Scientist: This site on mitochondrial glutaredoxin-2 from Endopterygota mixes greasy side chains with charged ones, so an antibody Fv must bury nonpolar surface without leaving polar groups unpaired.

The target is: MSSKKLDLVKKLIESDFVVIFSKTFCPHCNVTKNIFEDIDQNFTAIELDRRKDCEEIQKVLKRITGARTVPRVFVNGVFIGGASDVKELYENGDLLKYLNNYNRT

The starting Fv, numbered sequentially along each chain, is: VH: DVQLVESGGGLVQPGGSRKLSCAASGFDFDDYDMHWVRQAPEKGLEWVAYISDEGDDKYYADTVKGRFTISRDNPKNTLFLQMTSLRSEDTAMYYCARDNQIIIGTYGIMDVWGAGTTVTVSS VL: DIQLTQSPASLAVSLGQRVTISCRASESNSEDALKYLQWYQQKPGQPPKLLIYAALVLRSGVPARFSGSGSGTDFSLNIHPVEEDDIAMYFCQQSLSFPITFGGGTKLEIK

Co-folded model of the target and the binder:
């Protein structure tokens, strides 16, 4: 059961170049989405509060990222942080570097 | 608080055997792959062995293949390294380390380490 | 097997200076190049501590004066400004394939 849920989260992370685990009502999640929109980067948001398996997914996210809080942001399968981490990367110009470095052709 | 504590080191003669233990606490041990890594005195790090969370996959460095066996007892939260045919080159501090799948499908991101236990092989 | 060559083997710098530690892989680390390279810090008498994963990403709680970079087979750890707390051995490590391998290490001292 837990290994099935890990496989599910892996598939979600791999479903797009940028994947944000999010909740629809979360202000930090909205700030994070706006950052990616500002730099014209497409993303897939996984809205956990709209899922029956929300608790199980957050448990897996805690195991692999160190926290169950949203947002959890992945670029090409690499966890790059939560809202404050992404904001810092955006403000110091490093976010585009991560996007370019992890982009496969 | 996440902790790994190695034990079972000591002095052993060449050709001898020794079994190291690593006691895990503060996390769900059976959710994590594990490693043994060693460091000879005043030298660098050498990866020794890997075991998957369920114990069904194991990998070894060529320098220890056929002599060392990694195993785990998940109900007891314990990792083991059975060492046989010990040589002077096996003298080192032995660390156990927790693998974290921060990047899904990746092994070898060792996010928690024990303090180590020393094995000394001398005649 | 992927061999990692670190340089320099040791260095001593003044507080506040920039340090760059190089790690060169014997083969391409992957087409995703960066995902499989880690940096560890080992202070005297302590076990190693994970600093950076996937070549670029700081582990939570690691100071921003540490940074990583790389492309192809060439990777770097940068420390700026260097503080007294940074006296340690530094190791790169690849996780692309078994056997997992570490670089030979770089000893950082403060003059």
């Amino acid at each position: 059961m837990s290994s099935k849920k890990l496989d599910l989260v892996k598939k979600l992370i791999e479903s797009d170049f940028v994947v944000i685990f999010s909740k629809t009502f979360c202000p930090h999640c909205n700030v994070t989405k706006n950052i990616f929109e500002d730099i014209d980067q497409n993303f897939t948001a996984i809205e956990l509060d709209r899922r029956k398996d929300c608790e199980e997914i957050q448990k897996v996210l805690k195991r692999i990222t160190g926290a169950r809080t949203v947002p959890r942001v992945f670029v090409n399968g690499v966890f790059i942080g939560g809202a404050s981490d992404v904001k810092e990367l955006y403000e110091n110009g490093d976010l585009l570097k991560y996007l370019n470095n992890y982009n496969r052709t | 608080d996440v902790q790994l504590v190695e034990s079972g080191g000591g002095l052993v003669q060449p050709g001898g055997s020794r079994k190291l233990s690593c006691a895990a606490s503060g996390f769900d041990f059976d959710d994590y792959d594990m490693h043994w890594v060693r460091q000879a005195p005043e030298k660098g790090l050498e990866w020794v062995a890997y075991i998957s969370d369920e114990g069904d996959d194991k990998y070894y460095a060529d320098t220890v293949k056929g002599r060392f066996t990694i195993s785990r007892d998940n109900p007891k939260n314990t990792l083991f390294l059975q060492m046989t045919s010990l040589r002077s080159e096996d003298t080192a501090m032995y660390y156990c380390a927790r693998d974290n799948q921060i990047i899904i499908g990746t092994y070898g991101i060792m996010d928690v380490w024990g303090a180590g236990t020393t094995v000394t092989v001398s005649s | 097997d992927i061999q990692l060559t670190q340089s320099p083997a040791s260095l001593a710098v003044s507080l506040g200076q920039r340090v760059t530690i190089s790690c060169r892989a014997s083969e391409s680390n992957s087409e995703d190049a960066l995902k499989y390279l880690q940096w560890y810090q080992q202070k005297p008498g302590q076990p190693p501590k994970l600093l950076i994963y996937a070549a670029l990403v700081l582990r939570s709680g690691v100071p921003a004066r540490f940074s990583g970079s790389g492309s192809g087979t060439d990777f770097s750890l940068n420390i700026h400004p260097v503080e007294e707390d940074d006296i340690a051995m530094y190791f790169c490590q690849q996780s692309l394939s078994f056997p997992i391998t570490f670089g030979g290490g770089t000893k950082l001292e403060i003059k």

Colleague: All structures and outcomes here come from comparing computed models, not from measurement.

Scientist: What is the verdict on light p.Ala54Tyr/p.Val57Trp: tighter, looser or the same?

Colleague: Looser, by prediction. Both substitutions enlarge CDR-L2 side chains, but neither this candidate nor the start docks reliably, so contacts offer no explanation.

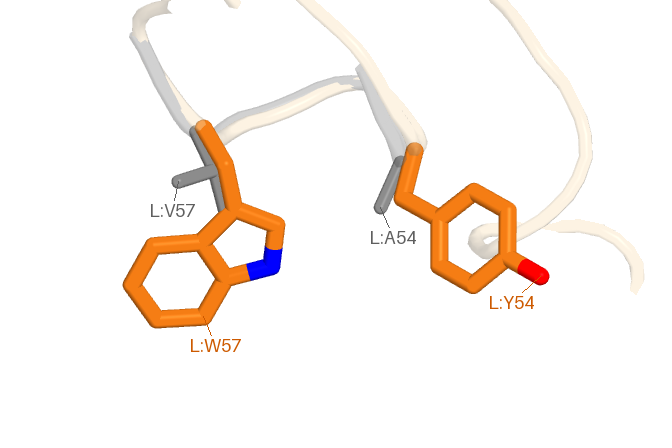
Light p.Ala54Tyr/p.Val57Trp, with the old binder overlaid on the new pose, shows old side chains gray and new ones orange; target residues, otherwise blue, are too distant to appear. These views use one predicted model apiece and draw its polar contacts as dashes; the discussion ignores those that don't recur across predictions.

Scientist: Is light p.Ala54Leu/p.Leu56Gln a stronger binder?

Colleague: No, it is predicted to be weaker. CDR-L2 gains bulk at one position and polarity at another, still without a trustworthy placement.

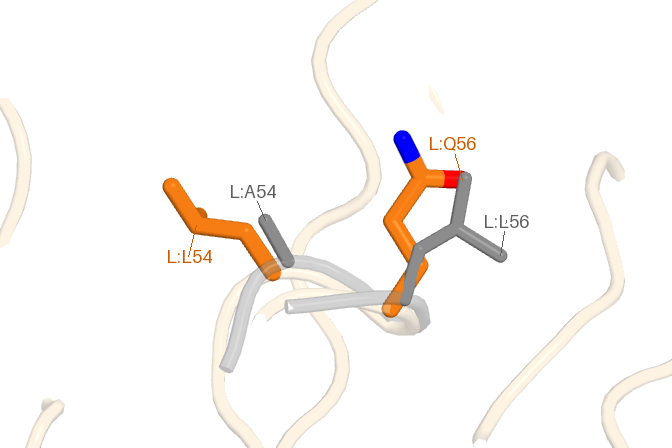
Light p.Ala54Leu/p.Leu56Gln appears with the old binder overlaid and no target residue nearby.

Scientist: Does light p.Tyr53Gln impair binding?

Colleague: Yes, modelled binding is impaired. A framework ring becomes a flexible amide, but uncertain docking hides the cause.

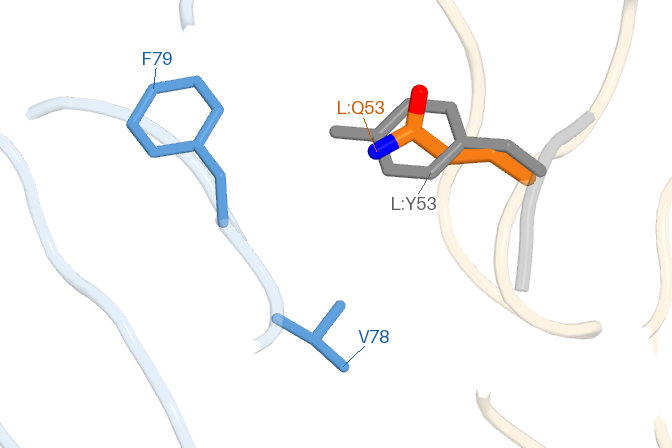
Light p.Tyr53Gln appears with target Val78 and Phe79.

Scientist: Does light p.Leu56Trp outperform the parent sequence, our best so far?

Colleague: No, it is predicted to underperform. The large ring brings no settled binding mode, and the start remains the parent sequence.

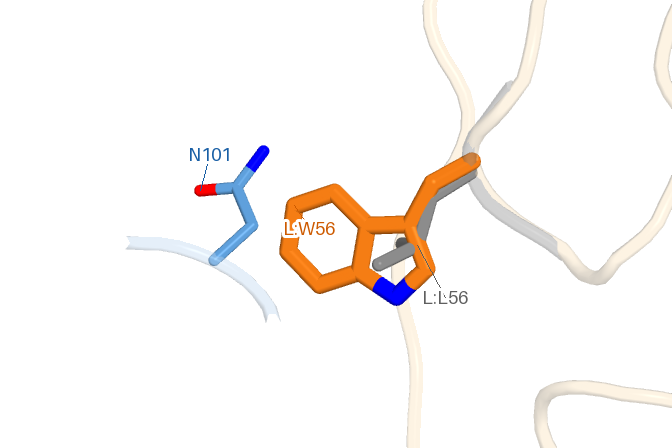
Light p.Leu56Trp appears with target Asn101, the old binder overlaid.

Scientist: And heavy p.Asn100Gln/p.Ile102Phe: tighter, looser or unchanged?

Colleague: Far tighter in the prediction, and both substitutions carry forward. The complex now has a credible arrangement. In CDR-H3, heavy Phe102 rests against target Thr65 and Phe79 and forms a backbone-to-backbone hydrogen bond with that strand phenylalanine. Heavy Gln100 only grazes target Arg63, Ile64 and Thr65. The ring plausibly anchors the loop between helix and strand, although this pair cannot apportion the credit.

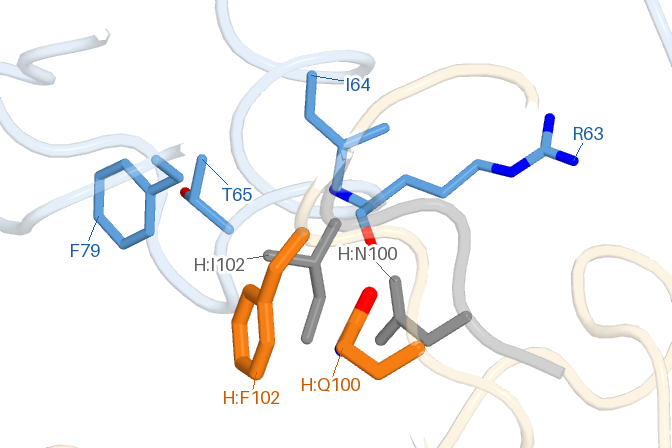
Heavy p.Asn100Gln/p.Ile102Phe appears with target Arg63, Ile64, Thr65 and Phe79.

Scientist: Does heavy p.Phe102Leu make a stronger binder?

Colleague: No, a weaker one, as modelled. Leucine keeps the backbone bond to target Phe79 but loses the packing against it and Thr65, suggesting that a broad ring fills this spot better than a branched aliphatic group. Heavy Ile104 also leaves target Leu6 and Ile64, while gaining a backbone bond to Gly77.

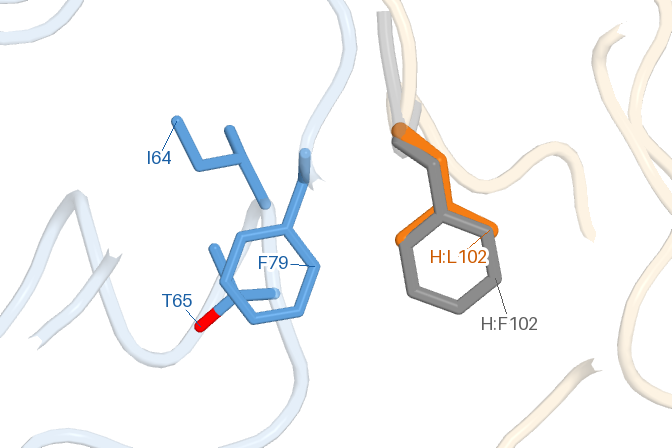
Heavy p.Phe102Leu appears with target Ile64, Thr65 and Phe79.

Scientist: Does heavy p.Glu54Thr/p.Ile103Leu with light p.Val57Ala impair binding?

Colleague: Yes, predicted binding suffers greatly, and the docking becomes unreliable. In the parent sequence, light Val57 nestles against target Ile80, Tyr98 and Tyr102, heavy Ile103 meets target Val78, and heavy Glu54 has no consistent partner. Alanine may be too small for that hydrophobic cluster, but its effect is not isolated.

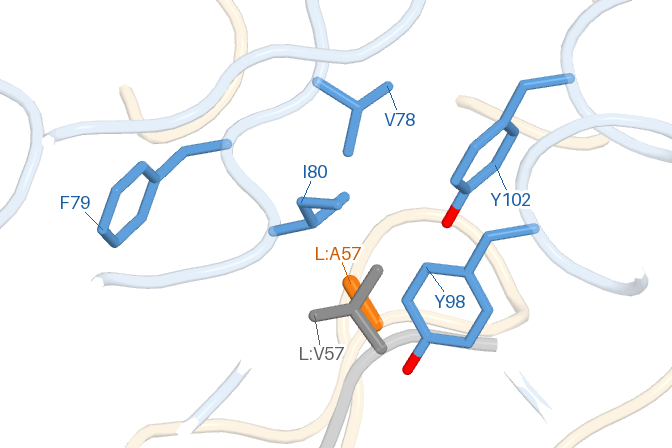
Light p.Val57Ala appears with target Ile80, Tyr98 and Tyr102.

Scientist: Does heavy p.Gln100Asn/p.Phe102Leu outperform the parent sequence?

Colleague: No, its computed binding falls far short. Leucine again loses the ring's packing, and the shorter asparagine skims target Arg63 and Ile64 without reaching Thr65. Since leucine alone costs less, glutamine probably helps, though such faint contacts hardly explain why.

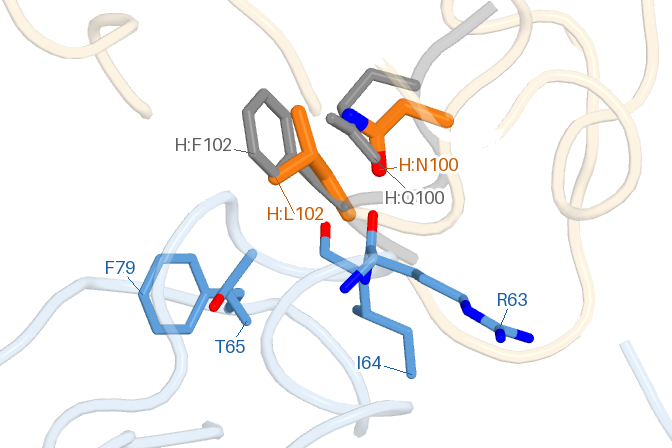
Heavy p.Gln100Asn/p.Phe102Leu appears with target Arg63, Ile64, Thr65 and Phe79.

Scientist: What is the verdict on heavy p.Phe102Met/p.Ile104Asp?

Colleague: Far looser by prediction, with no dependable placement. The ring is gone, as is the isoleucine that lies against target Leu6, Lys10, Ile13 and Ile64. Stripping water from aspartate on that largely greasy patch is probably costly, even near a lysine, but either substitution could be responsible.

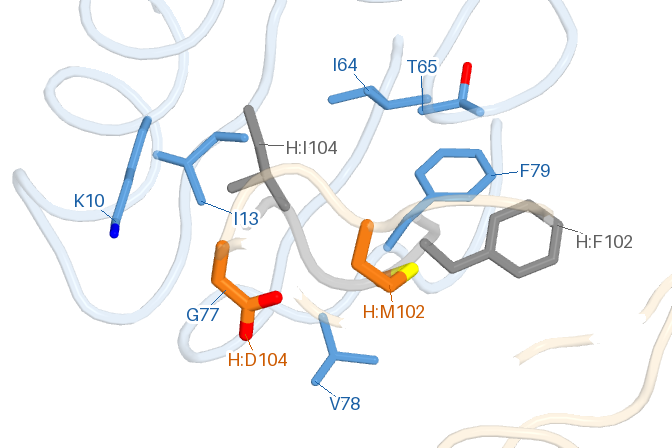
Heavy p.Phe102Met/p.Ile104Asp appears with target Lys10, Ile13, Ile64 and Phe79.

Scientist: Is heavy p.Ile103Val a stronger binder?

Colleague: Yes, it is predicted stronger and becomes the parent sequence. Valine, one carbon smaller, still meets target Val78. Heavy Ile104 gains packing and a backbone bond with target Gly77, and heavy Tyr32 reaches target Arg63. Heavy Ile104 loses target Leu6, and light Leu58 its bond to target Tyr98, so the trim seems to let the binder reseat.

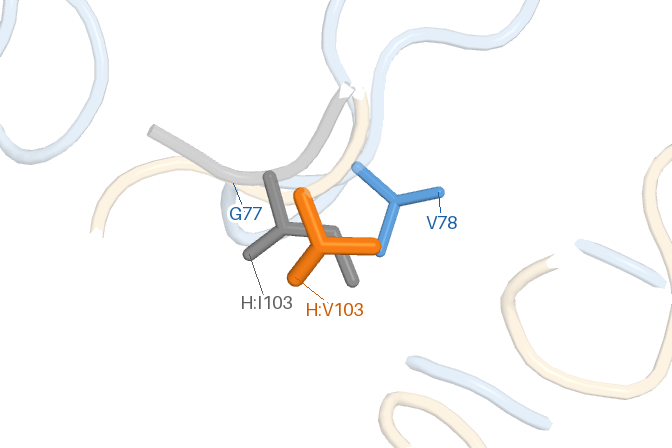
Heavy p.Ile103Val appears with target Gly77 and Val78.

Scientist: Does heavy p.Asp31Tyr with light p.Leu56Trp/p.Leu58Ile impair binding?

Colleague: Yes, in the model it does. Light Trp56 reaches target Ile80 and Leu89 and bonds to Tyr102, but gives up leucine's backbone bond to Tyr98. Light Ala54 loses target Tyr102, light Val57 loses target Tyr98, and light Ile58 has no lasting contact. Heavy Tyr31 trades packing on target Met1 for Lys5, Lys59 and Arg63. The gains apparently cannot repay disturbing CDR-L2.

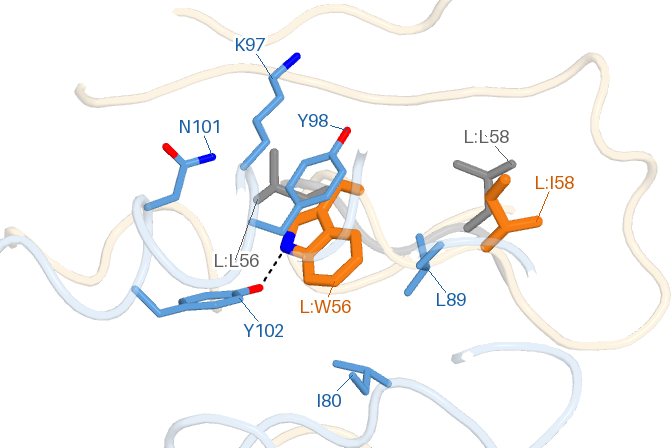
Light p.Leu56Trp/p.Leu58Ile appears with target Ile80, Leu89, Tyr98 and Tyr102.

Scientist: Does heavy p.Gln101Met/p.Gly105Asn with light p.Asp32Asn outperform the parent sequence?

Colleague: Yes, it is predicted to, and all three are kept. Heavy Met101 retains glutamine's contact with target Ile64 and adds Lys10. Where glycine merely brushes target Lys10, heavy Asn105 hydrogen-bonds to both it and Glu14, as suits an amide that can accept and donate. Light residue 32 shifts from target Thr105 to Arg104, and heavy Phe102 adds a backbone bond with target Ile64. No single substitution can claim the gain.

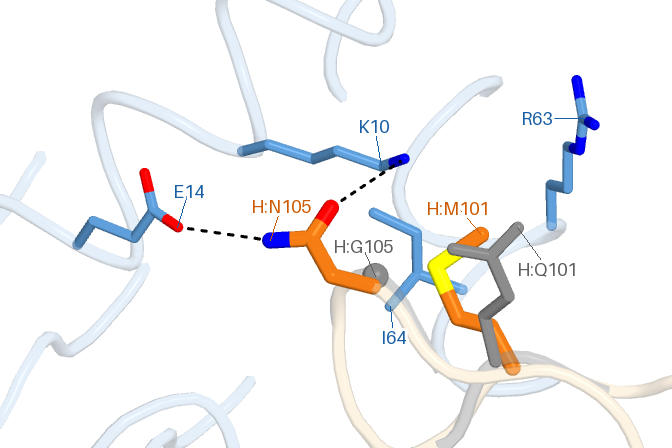
Heavy p.Gln101Met/p.Gly105Asn appears with target Lys10, Glu14, Arg63 and Ile64.

Scientist: Is heavy p.Asp31Glu with light p.Lys35Arg/p.Val57Ile tighter, looser or the same?

Colleague: Looser, as computed. These conservative enlargements preserve their contacts, except that light Arg35 lacks lysine's packing against target Tyr102. That loss may matter, but the contacts explain little else.

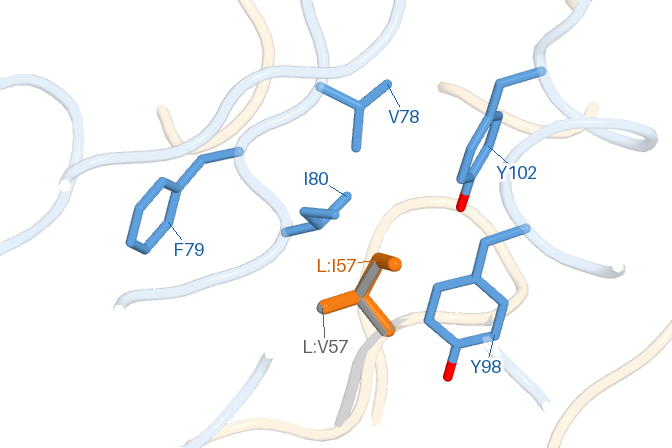
Light p.Val57Ile appears with target Ile80, Tyr98 and Tyr102.

Scientist: Is heavy p.Asn105Lys with light p.Ala54Ile a stronger binder?

Colleague: No, it is predicted far weaker and no longer docks convincingly. Lysine cannot copy asparagine's dual bonding and may repel target Lys10. Light Ala54 fits against target Val78 and Tyr102, its backbone bonding to the latter, so isoleucine may crowd them. Either could account for the drop.

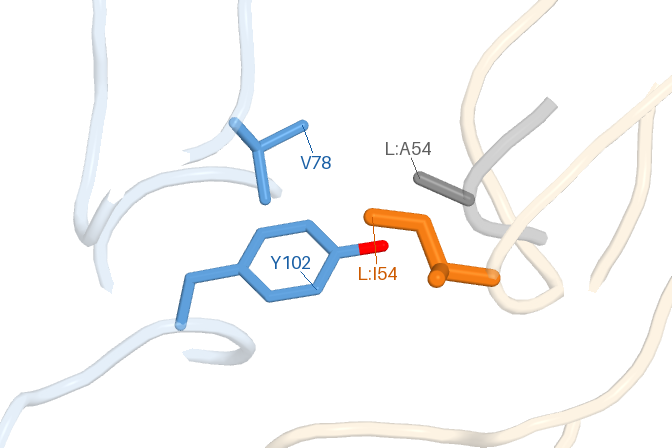
Light p.Ala54Ile appears with target Val78 and Tyr102.

Scientist: Does heavy p.Asp31Ile with light p.Glu31Tyr/p.Tyr53Met impair binding?

Colleague: Yes, severely, according to the prediction. Heavy Ile31 keeps aspartate's contacts with target Met1 and Arg63, and light Tyr31 settles against target Thr105. The evident loss is light Tyr53's hydrogen bond to the backbone of target Phe79. Methionine has no hydroxyl to supply it, which makes that substitution a likely but unproven cause.

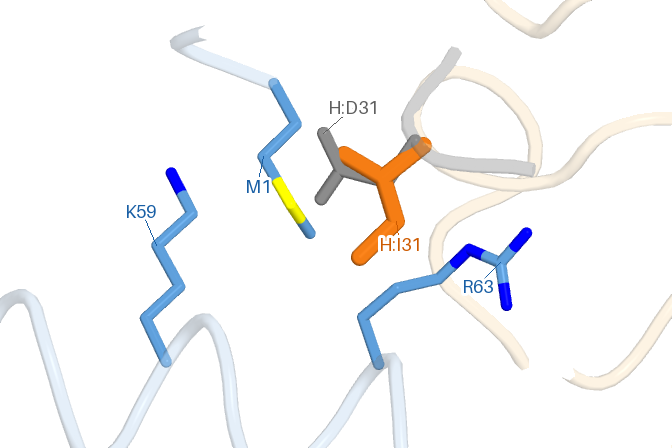
Heavy p.Asp31Ile appears with target Met1, Lys59 and Arg63.

Scientist: Does heavy p.Gln100Pro with light p.Leu56Pro outperform the parent sequence?

Colleague: No, it is expected to bind far less well. Light Pro56 holds target Tyr98 and Tyr102 but loses Asn101. Light Val57 slips off target Tyr102, and heavy Phe102 loses its backbone bond with target Ile64. Proline's restricted backbone may displace its neighbours in both loops.

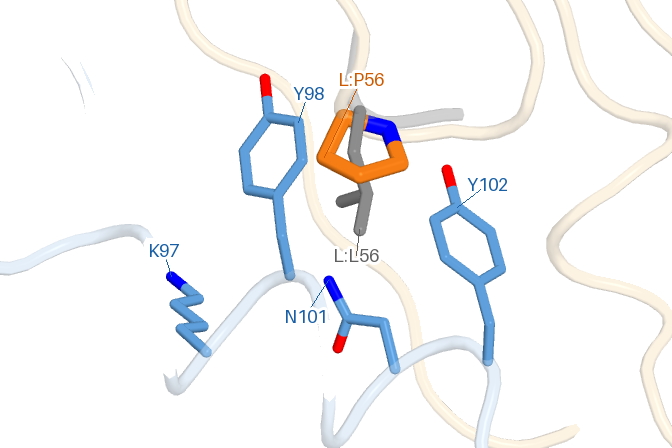
Light p.Leu56Pro appears with target Tyr98, Asn101 and Tyr102.

Scientist: Which candidate is best overall?

Colleague: The one carrying heavy p.Asn100Gln/p.Gln101Met/p.Ile102Phe/p.Ile103Val/p.Gly105Asn and light p.Asp32Asn. It is predicted to bind far better than the start, through a confidently modelled interface.

Its sequence is: VH: DVQLVESGGGLVQPGGSRKLSCAASGFDFDDYDMHWVRQAPEKGLEWVAYISDEGDDKYYADTVKGRFTISRDNPKNTLFLQMTSLRSEDTAMYYCARDQMFVINTYGIMDVWGAGTTVTVSS VL: DIQLTQSPASLAVSLGQRVTISCRASESNSENALKYLQWYQQKPGQPPKLLIYAALVLRSGVPARFSGSGSGTDFSLNIHPVEEDDIAMYFCQQSLSFPITFGGGTKLEIK

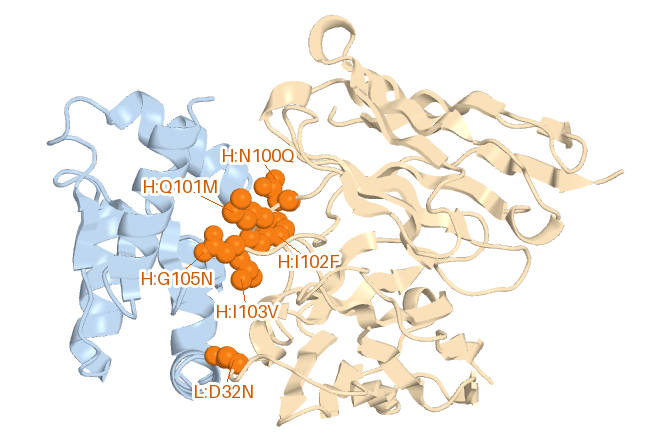
The whole final complex shows the target pale blue, the binder pale orange and side chains differing from the start as orange spheres.

Scientist: So what does this target want from a binder?

Colleague: The predictions favor a largely hydrophobic CDR-H3 whose backbone bonds to target Ile64, Gly77 and Phe79. Single substitutions support an aromatic ring at heavy 102 and compact valine at heavy 103. Grouped substitutions suggest glutamine at heavy 100, nonpolar side chains at heavy 101 and 104, and a neutral amide at heavy 105 bridging target Lys10 and Glu14.

On the light chain, they favor Tyr53 bonding to the target backbone, with small Ala54 and aliphatic Leu56 and Val57 covering target Val78, Ile80, Tyr98 and Tyr102. They disfavor extra bulk in CDR-L2, alanine at light 57, aspartate at heavy 104, lysine at heavy 105, and proline at heavy 100 or light 56, though these warnings mostly rest on substitutions made together.